The target is a KH domain-containing protein from Eubacteriales: MRDLVDYLVKQIIDEESYEIVMLEDDTNVEIKVFVDKDKIAKLIGKFGRTAKAIRILVKAAAQNSDKHYEVSIEEKK

The starting binder is a nanobody (VHH): EVQLLESGGGEVQPGGSLRLSCAASGFTFSSSYMSWYRQAPGKQREWVSVITYSGGISYAESVKGRFTISRDNAKNTLYLQMSSLRAEDTAVYYCARFSGSYLSISSASWGQGTLVTVKP

Structure prediction before any mutation:
């Protein structure tokens, strides 16, 4: 799953502009994409369309998992 | 050998503040994912905050706006500044180190914990 998100994000912004962390507990996996401030709008996209597409693809890829997958996009400081 | 030593816990009134420290050794601190977890009596250990090696910071919703994570790579030290403390923040707080970007309880190196008690 991390590799899918990495692949999708690197089609949109520089590899050096973001960092991906997977946070797992018993019921959830949260994929946190930390993005440089000047690139965050590009990853979110117009009306949030790009971020929404990433979330849809992740949830489709996770359809066989017994855990809930979420993607959060967070600003690097 | 990874070593993590938490300090700064103690007893505080509601609305009070504490600063937790975690002294780290035995690994390259500046390139590690560092996190705070906490465990209240009778509960599972829960994630509080993470700081990445590149400056990414995230918080659990229950502590957002009240807790601040930071790191000092020159001193190999992780910090958690806690303010506006509430009774539900009473727990043993653990420093956690992850060698990669997959953060699960089973993959962490743990400190011994420091107790934070918020009196009613």
């Amino acid at each position: 799953m991390r590799d899918l998100v990495d692949y999708l994000v690197k089609q949109i912004i520089d590899e050096e502009s973001y960092e991906i962390v997977m946070l797992e507990d018993d019921t959830n996996v949260e994929i946190k994409v930390f993005v440089d401030k000047d690139k965050i709008a590009k990853l979110i996209g117009k009306f949030g369309r790009t971020a929404k597409a990433i979330r849809i693809l992740v949830k489709a890829a996770a359809q066989n998992s017994d855990k809930h997958y979420e993607v959060s996009i967070e600003e690097k400081k | 050998e990874v070593q993590l030593l938490e300090s700064g816990g103690g007893e505080v009134q509601p609305g009070g503040s504490l600063r937790l420290s975690c002294a780290a050794s035995g690994f390259t601190f500046s390139s590690s994912y560092m996190s705070w977890y906490r465990q209240a009596p009778g509960k599972q250990r829960e994630w509080v905050s993470v700081i990445t090696y590149s400056g990414g910071i995230s918080y659990a919703e229950s502590v957002k706006g009240r807790f601040t994570i930071s790191r000092d790579n020159a001193k190999n030290t992780l910090y958690l500044q806690m303010s506006s403390l509430r009774a539900e923040d009473t727990a043993v707080y653990y420093c956690a180190r992850f060698s990669g970007s997959y953060l699960s309880i089973s993959s962490a190196s743990w400190g011994q914990g420091t107790l934070v008690t918020v009196k009613p």

Residues are numbered sequentially along each chain, not by an antibody scheme. The site on the target comprises strand residues E19 to E24, K32, F34 and E74, helix residue R2, and loop residues D26, K76 and K77. The binder's CDR2 loop lies near target E19 and F34, while CDR3 pairs its backbone with target M22 and E24. All structures and outcomes here come from comparing computed models, not from measurement.

Trial 1 makes two CDR2 edits, T52N and G56Y. T52 hydrogen-bonds to target E19 and rests against E19 and F34, while G56 only grazes F34 and K76. Computed binding drops sharply. The variant has no reliable docked position, so its contacts cannot show which edit is responsible.

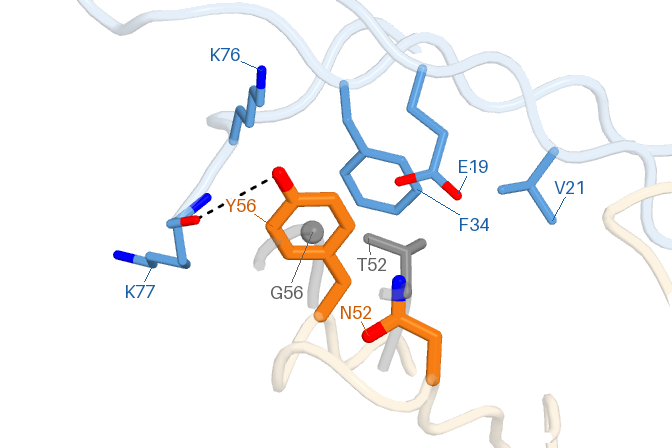
T52N and G56Y near target E19, F34 and K76, with old side chains gray, new ones orange and target residues blue. Here and below, any dashes link polar atoms that lie close in one sampled model; a bond that most other predictions lack is treated as absent in the text.

Trial 2 tries I57T, at a CDR2 residue that just brushes target F34 and E74. Predicted binding is essentially unchanged, and the starting design remains the running best. Threonine makes the same marginal contacts, suggesting that this side chain contributes little.

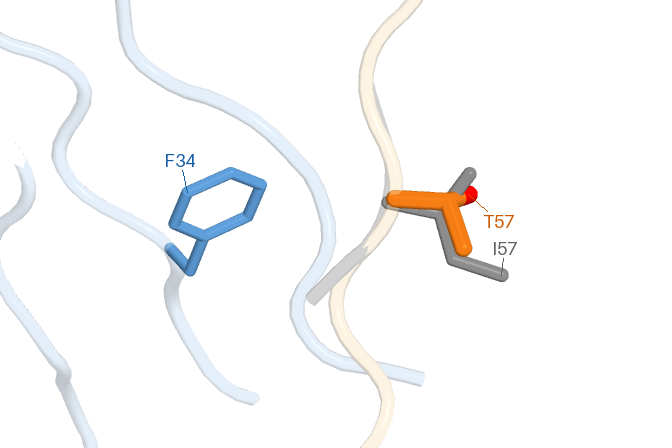
I57T beside target F34.

Trial 3 introduces V50W in CDR2, where valine lightly touches target F34. The edit is expected to hurt badly. No dependable complex emerges; one possibility is that the large indole ring has no room between the proteins.

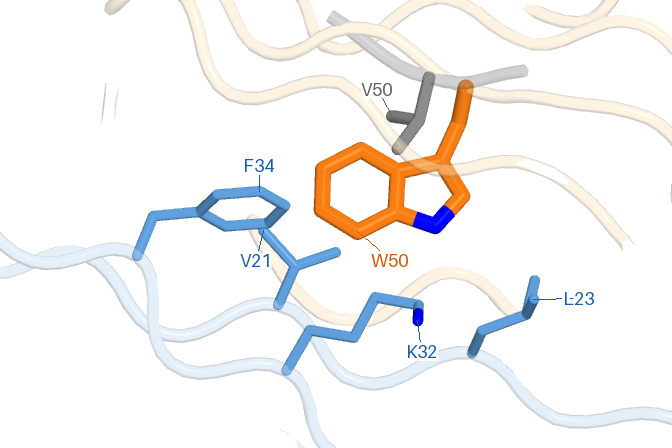
V50W with target V21, L23, K32 and F34.

Trial 4 moves to CDR3 with Y102R. The tyrosine lies against target M22 and E24 and hydrogen-bonds to E24. Computed binding goes up, and the variant becomes the running best. Arginine trades those contacts for a salt bridge with E24, so complementing this negative charge appears to be worth more than the ring's packing.

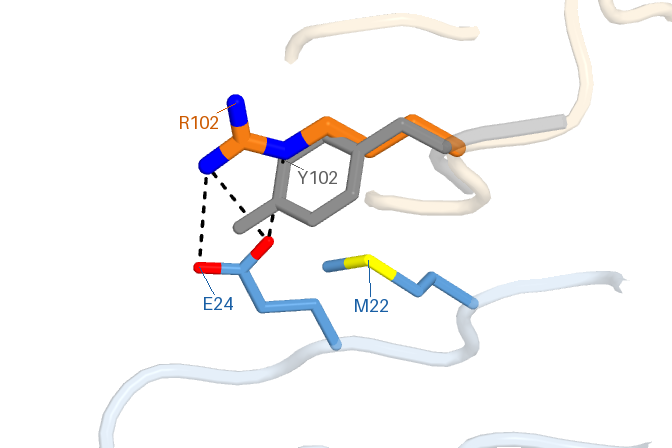
Y102R with target M22 and E24.

Trial 5 combines Y53R in CDR2 with I105P in CDR3. Y53 grazes target E19, and I105 has no consistent target contact. Predicted binding is stronger, and both edits are kept. R53 and P105 only skim target E19 and E24, respectively, but binder R102 gains packing against E24. Positive charge near an acidic residue or a stiffer loop could help, though the effects cannot be separated.

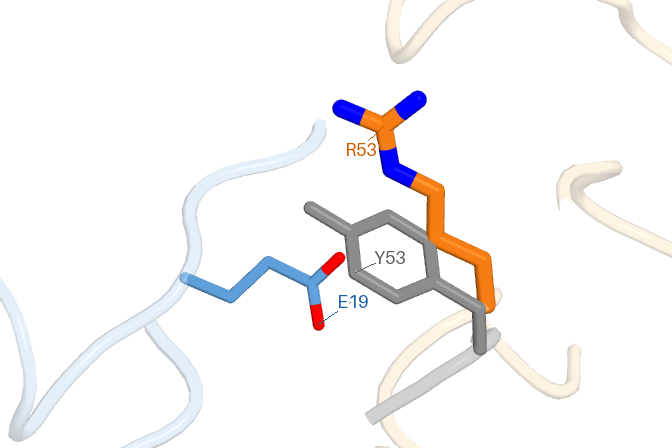
Y53R beside target E19.

Trial 6 pairs S58Y with S101Q. In CDR2, S58 hydrogen-bonds to target K32 and E74 and contacts K32 and F34. In CDR3, S101 hydrogen-bonds to target R2, touches V21 and pairs with the M22 backbone. Computed binding falls steeply. Q101 keeps the hydrogen bonds, whereas Y58 retains only F34 packing, and several neighboring contacts disappear. Losing the small hydroxyl side chain at 58 is a plausible cause, but is not isolated.

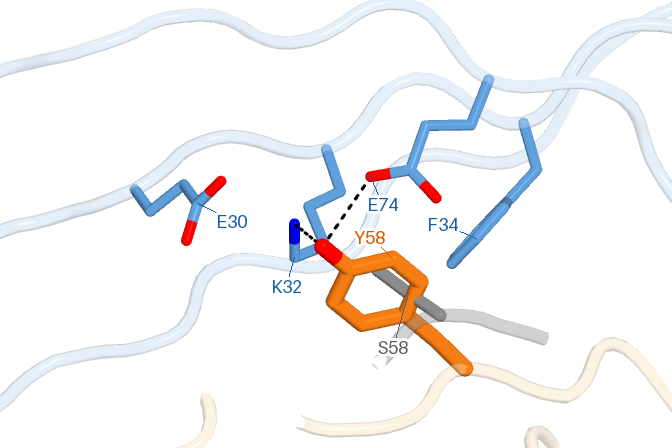
S58Y among target K32, F34 and E74.

Trial 7 tests T52L with the reversion R102Y. T52 contacts target F34 and hydrogen-bonds to E19, and R102 forms the E24 salt bridge. Predicted binding is weaker. Leucine reaches target V21 but cannot hydrogen-bond to E19, and tyrosine resumes its earlier contacts. Given trial 4, the lost salt bridge could account for the decline, leaving leucine's own effect uncertain.

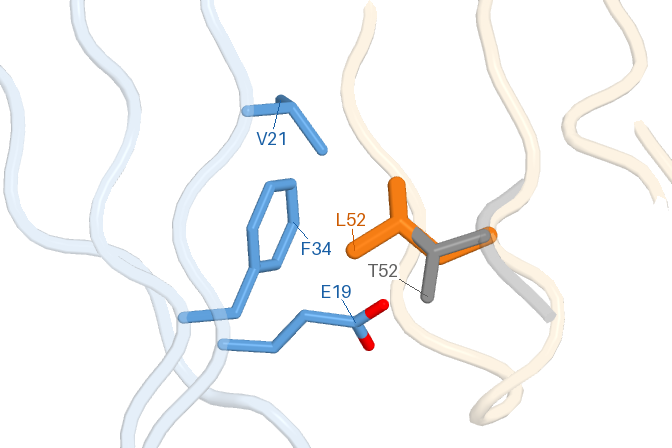
T52L with target E19, V21 and F34.

Trial 8 makes Y33F and L103S. Y33, in CDR1, hydrogen-bonds to target E19 and leans on V21. L103, in CDR3, covers target V21, M22 and L23 and pairs with the backbone of M22 and E24. Together the edits are expected to hurt greatly. The binder shifts, F33 lacks the E19 hydrogen bond, and S103 keeps only the M22 backbone link. Removing leucine's nonpolar bulk may loosen the strand pairing, although the missing tyrosine hydroxyl could also matter.

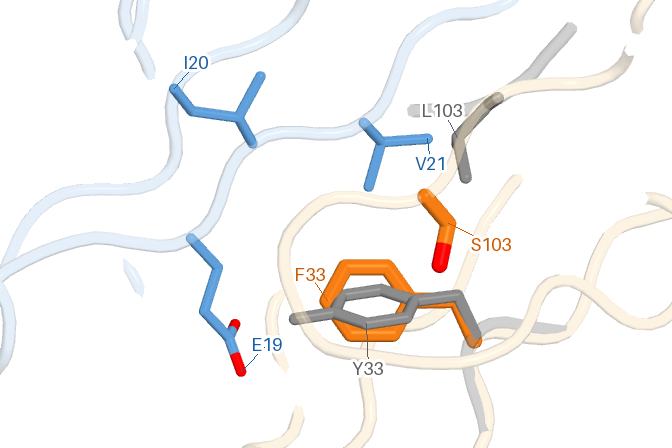
Y33F and L103S near target E19, I20 and V21, with the old binder laid onto the new pose.

Trial 9 places an acid in CDR3 with S101E, replacing the serine that hydrogen-bonds to target R2. Computed binding holds about level, so the edit is not kept. Glutamate forms a salt bridge with R2 and preserves the V21 and M22 contacts. The cost of desolvating and ordering a flexible charged side chain may cancel the gain.

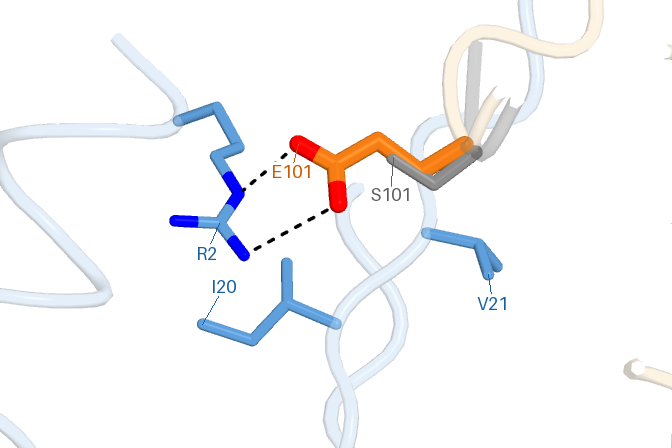
S101E with target R2, I20 and V21.

Trial 10 joins T52L to G56I. T52 still hydrogen-bonds to target E19 and contacts F34, while G56 scarcely reaches E19, F34 and K76. Computed binding goes up, and both edits enter the running best. L52 packs against target V21 and F34, and I56 against E19, F34 and K76. Hydrogen bonds from binder residues 33 and 52 to E19, S54 to K76 and S58 to K32 are lost. Better nonpolar coverage around F34 seems to outweigh them, with the credit belonging to the pair.

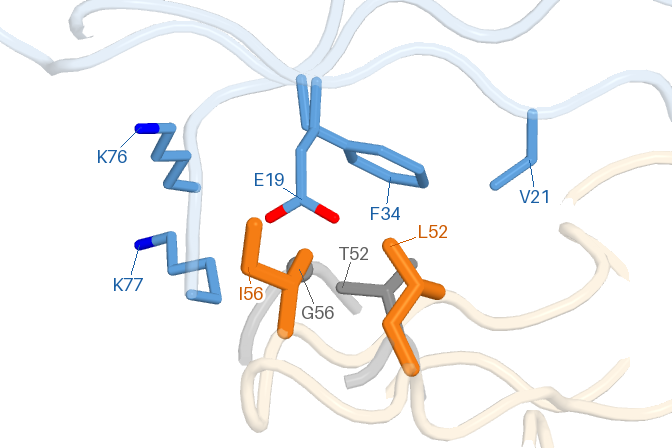
T52L and G56I with target E19, V21, F34 and K76.

Trial 11 makes L103Y alone, at the leucine spanning target V21 to L23. Predicted binding is much weaker. The binder cannot be placed with confidence, so the explanation is tentative: a long, rigid ring may not fit where the two backbones pair.

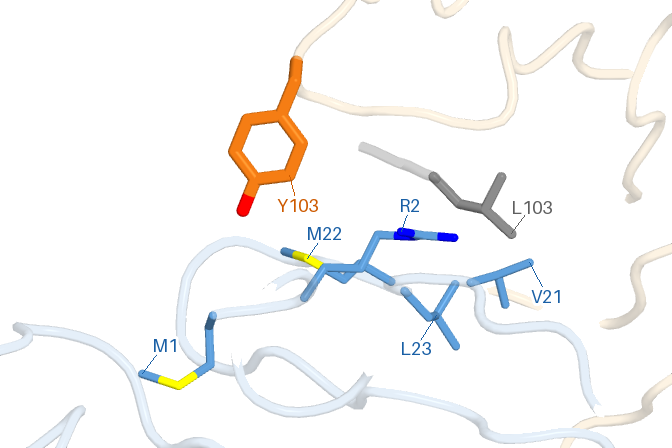
L103Y laid onto the earlier design's pose, near target R2, V21, M22 and L23.

Trial 12 combines I56N and S101D. I56 lies against target E19, F34 and K76, and S101 hydrogen-bonds to R2. Computed binding goes down by a wide margin. N56 adds hydrogen bonds to target E19 and the K77 backbone, and D101 forms a salt bridge with R2. However, binder R102 leaves target E24 for target D3, and binder L103 loses its M22 packing. The new polar contacts apparently fail to repay the disturbance of CDR3.

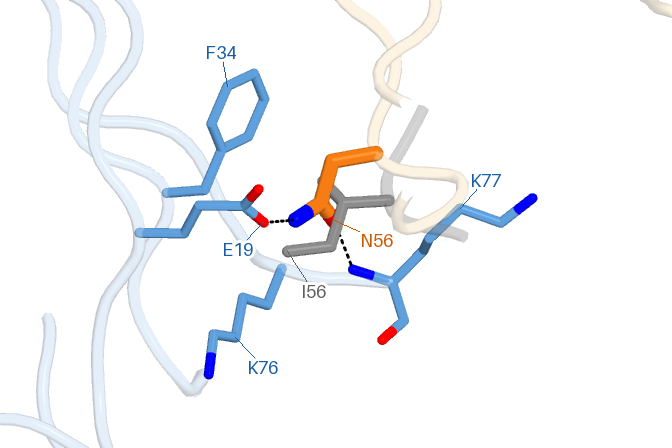
I56N with target E19, F34, K76 and K77.

Trial 13 replaces two serines through S58I and S101G. S58 touches target F34 and hydrogen-bonds to E74, while S101 engages R2, V21 and M22. The result is far weaker predicted binding. I58 packs against target L23, K32 and F34 but gives up the E74 bond, and G101 retains only its backbone pairing. Either missing hydroxyl, or glycine's flexibility, could be responsible.

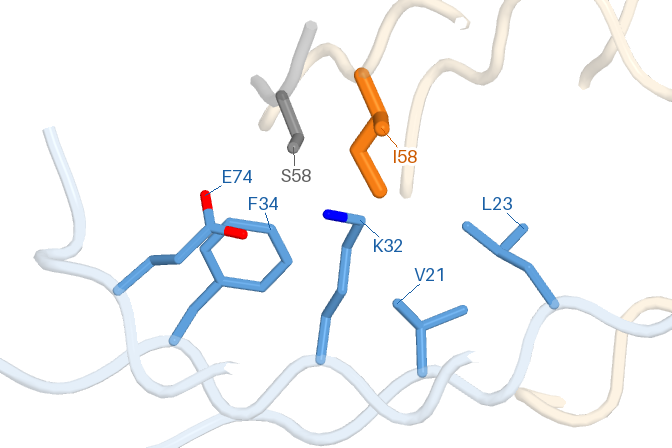
S58I with target L23, K32, F34 and E74.

Trial 14 enlarges a CDR2 side chain with I56F, where isoleucine contacts target E19, F34 and K76. This is expected to hurt considerably. Phenylalanine touches the same residues, and hydrogen bonds even return elsewhere, so the contacts do not explain the loss. A flat ring may simply fit less well than a branched chain.

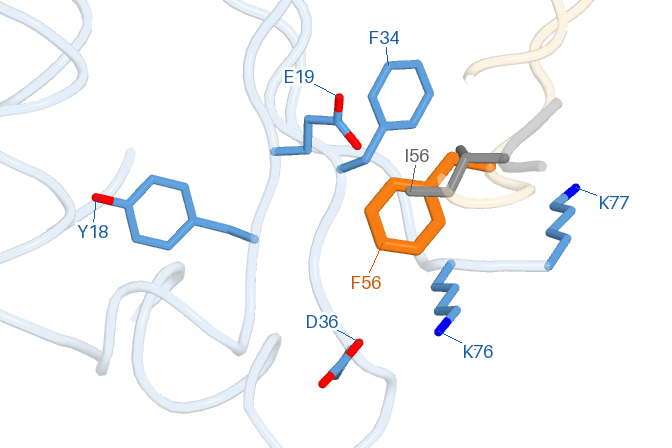
I56F among target E19, F34, K76 and K77.

Trial 15 makes R102S and S107G in CDR3. R102 holds the salt bridge to target E24, whereas S107 has no stable target contact. Computed binding declines steeply. S102 only brushes target R2 and M22, G107 stays out of contact, and neighboring CDR3 residues lose packing, despite new framework contacts with target E24 to D26. The missing salt bridge is the likelier cause, though glycine may also loosen the loop.

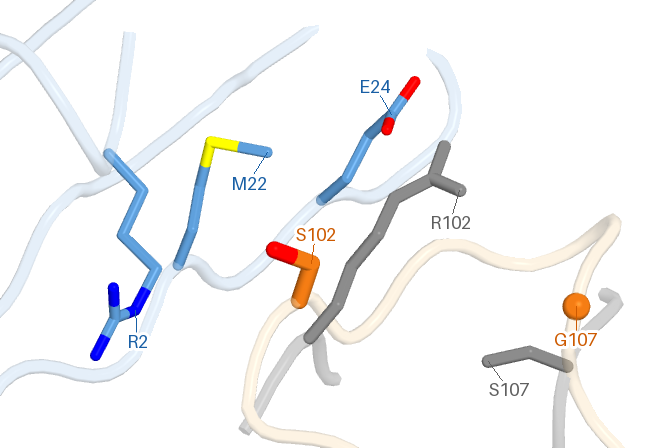
R102S and S107G with target R2, M22 and E24.

Trial 16 isolates S101D, at the serine contacting target R2, V21 and M22. Predicted binding weakens greatly. Aspartate bridges to R2, but binder R102 loses its E24 salt bridge, as in trial 12, and L103 loses packing on target V21 and M22. Since glutamate was tolerated in an earlier design, the trouble may be a charge held close to the loop's backbone.

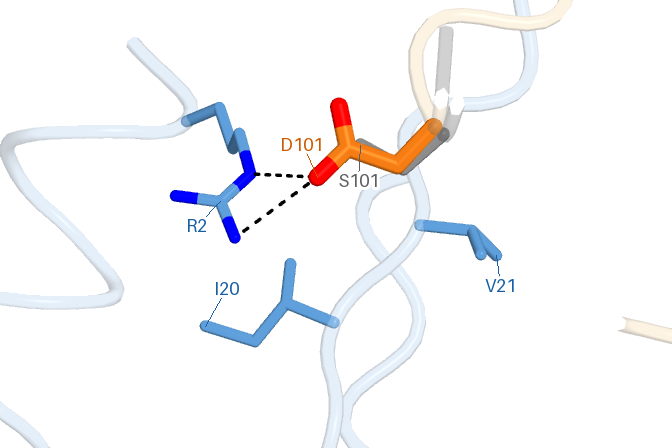
S101D with target R2, I20 and V21.

Trial 17 pairs L52I with R102M. L52 rests on target V21 and F34, and R102 pairs with E24. Computed binding is much lower. I52 keeps the same partners, while M102 settles against target R2 and M22 with no salt bridge. Length without charge seems insufficient at 102, although altered branching at 52 may contribute.

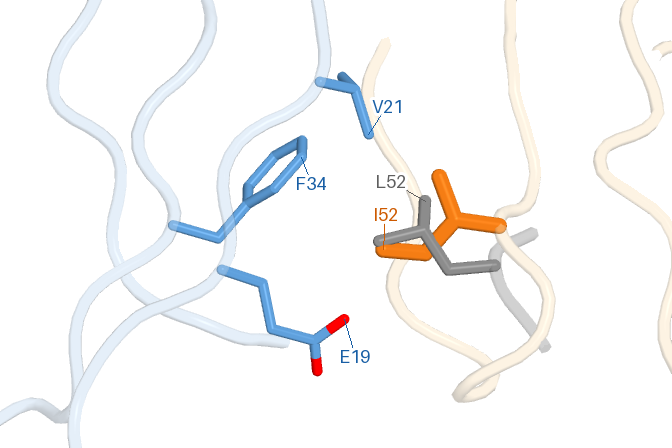
L52I with target E19, V21 and F34.

Trial 18 tests L103I and P105G. L103 covers target V21 to L23, and P105 grazes E24. The combination is expected to hurt severely. I103 preserves the backbone pairing but packs only against L23, and G105 remains peripheral. Reduced nonpolar coverage and a more flexible loop are both plausible reasons.

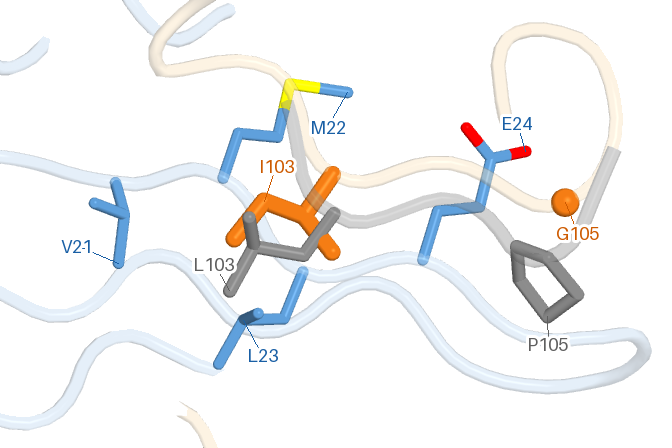
L103I and P105G with target V21, M22, L23 and E24.

The best design overall is that of trial 10, which carries T52L, Y53R, G56I, Y102R and I105P. Its interface is modelled with confidence, and its predicted binding is much stronger than that of the starting design.

Its sequence is: EVQLLESGGGEVQPGGSLRLSCAASGFTFSSSYMSWYRQAPGKQREWVSVILRSGIISYAESVKGRFTISRDNAKNTLYLQMSSLRAEDTAVYYCARFSGSRLSPSSASWGQGTLVTVKP

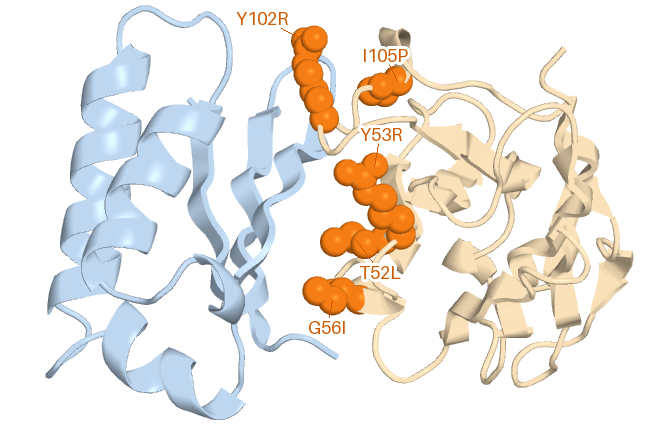
The final complex, with the target pale blue, the binder pale orange and side chains that differ from the start as orange spheres.

Against this target, the predictions favor a CDR3 that pairs with the backbone of target M22 and E24. Within that loop they favor leucine at 103 to cover V21 to L23, arginine at 102 to meet E24, and serine at 101 to hydrogen-bond to R2, with glutamate tolerated there. In CDR2, they favor the aliphatic pair L52 and I56 around target F34, alongside S54 and S58, which hydrogen-bond to target E19 and E74. Binder Y33 and W47 add packing, and R53 and P105 are supported only as a pair.

The predictions disfavor the large aromatic residues tried at binder positions 50, 56 and 103, aspartate at 101, and loss of the positive charge at 102. Bulkier residues at 58 are also suspect, though tested only alongside other edits. An added hydrogen bond or salt bridge is not expected to help when it displaces the existing CDR3 contacts.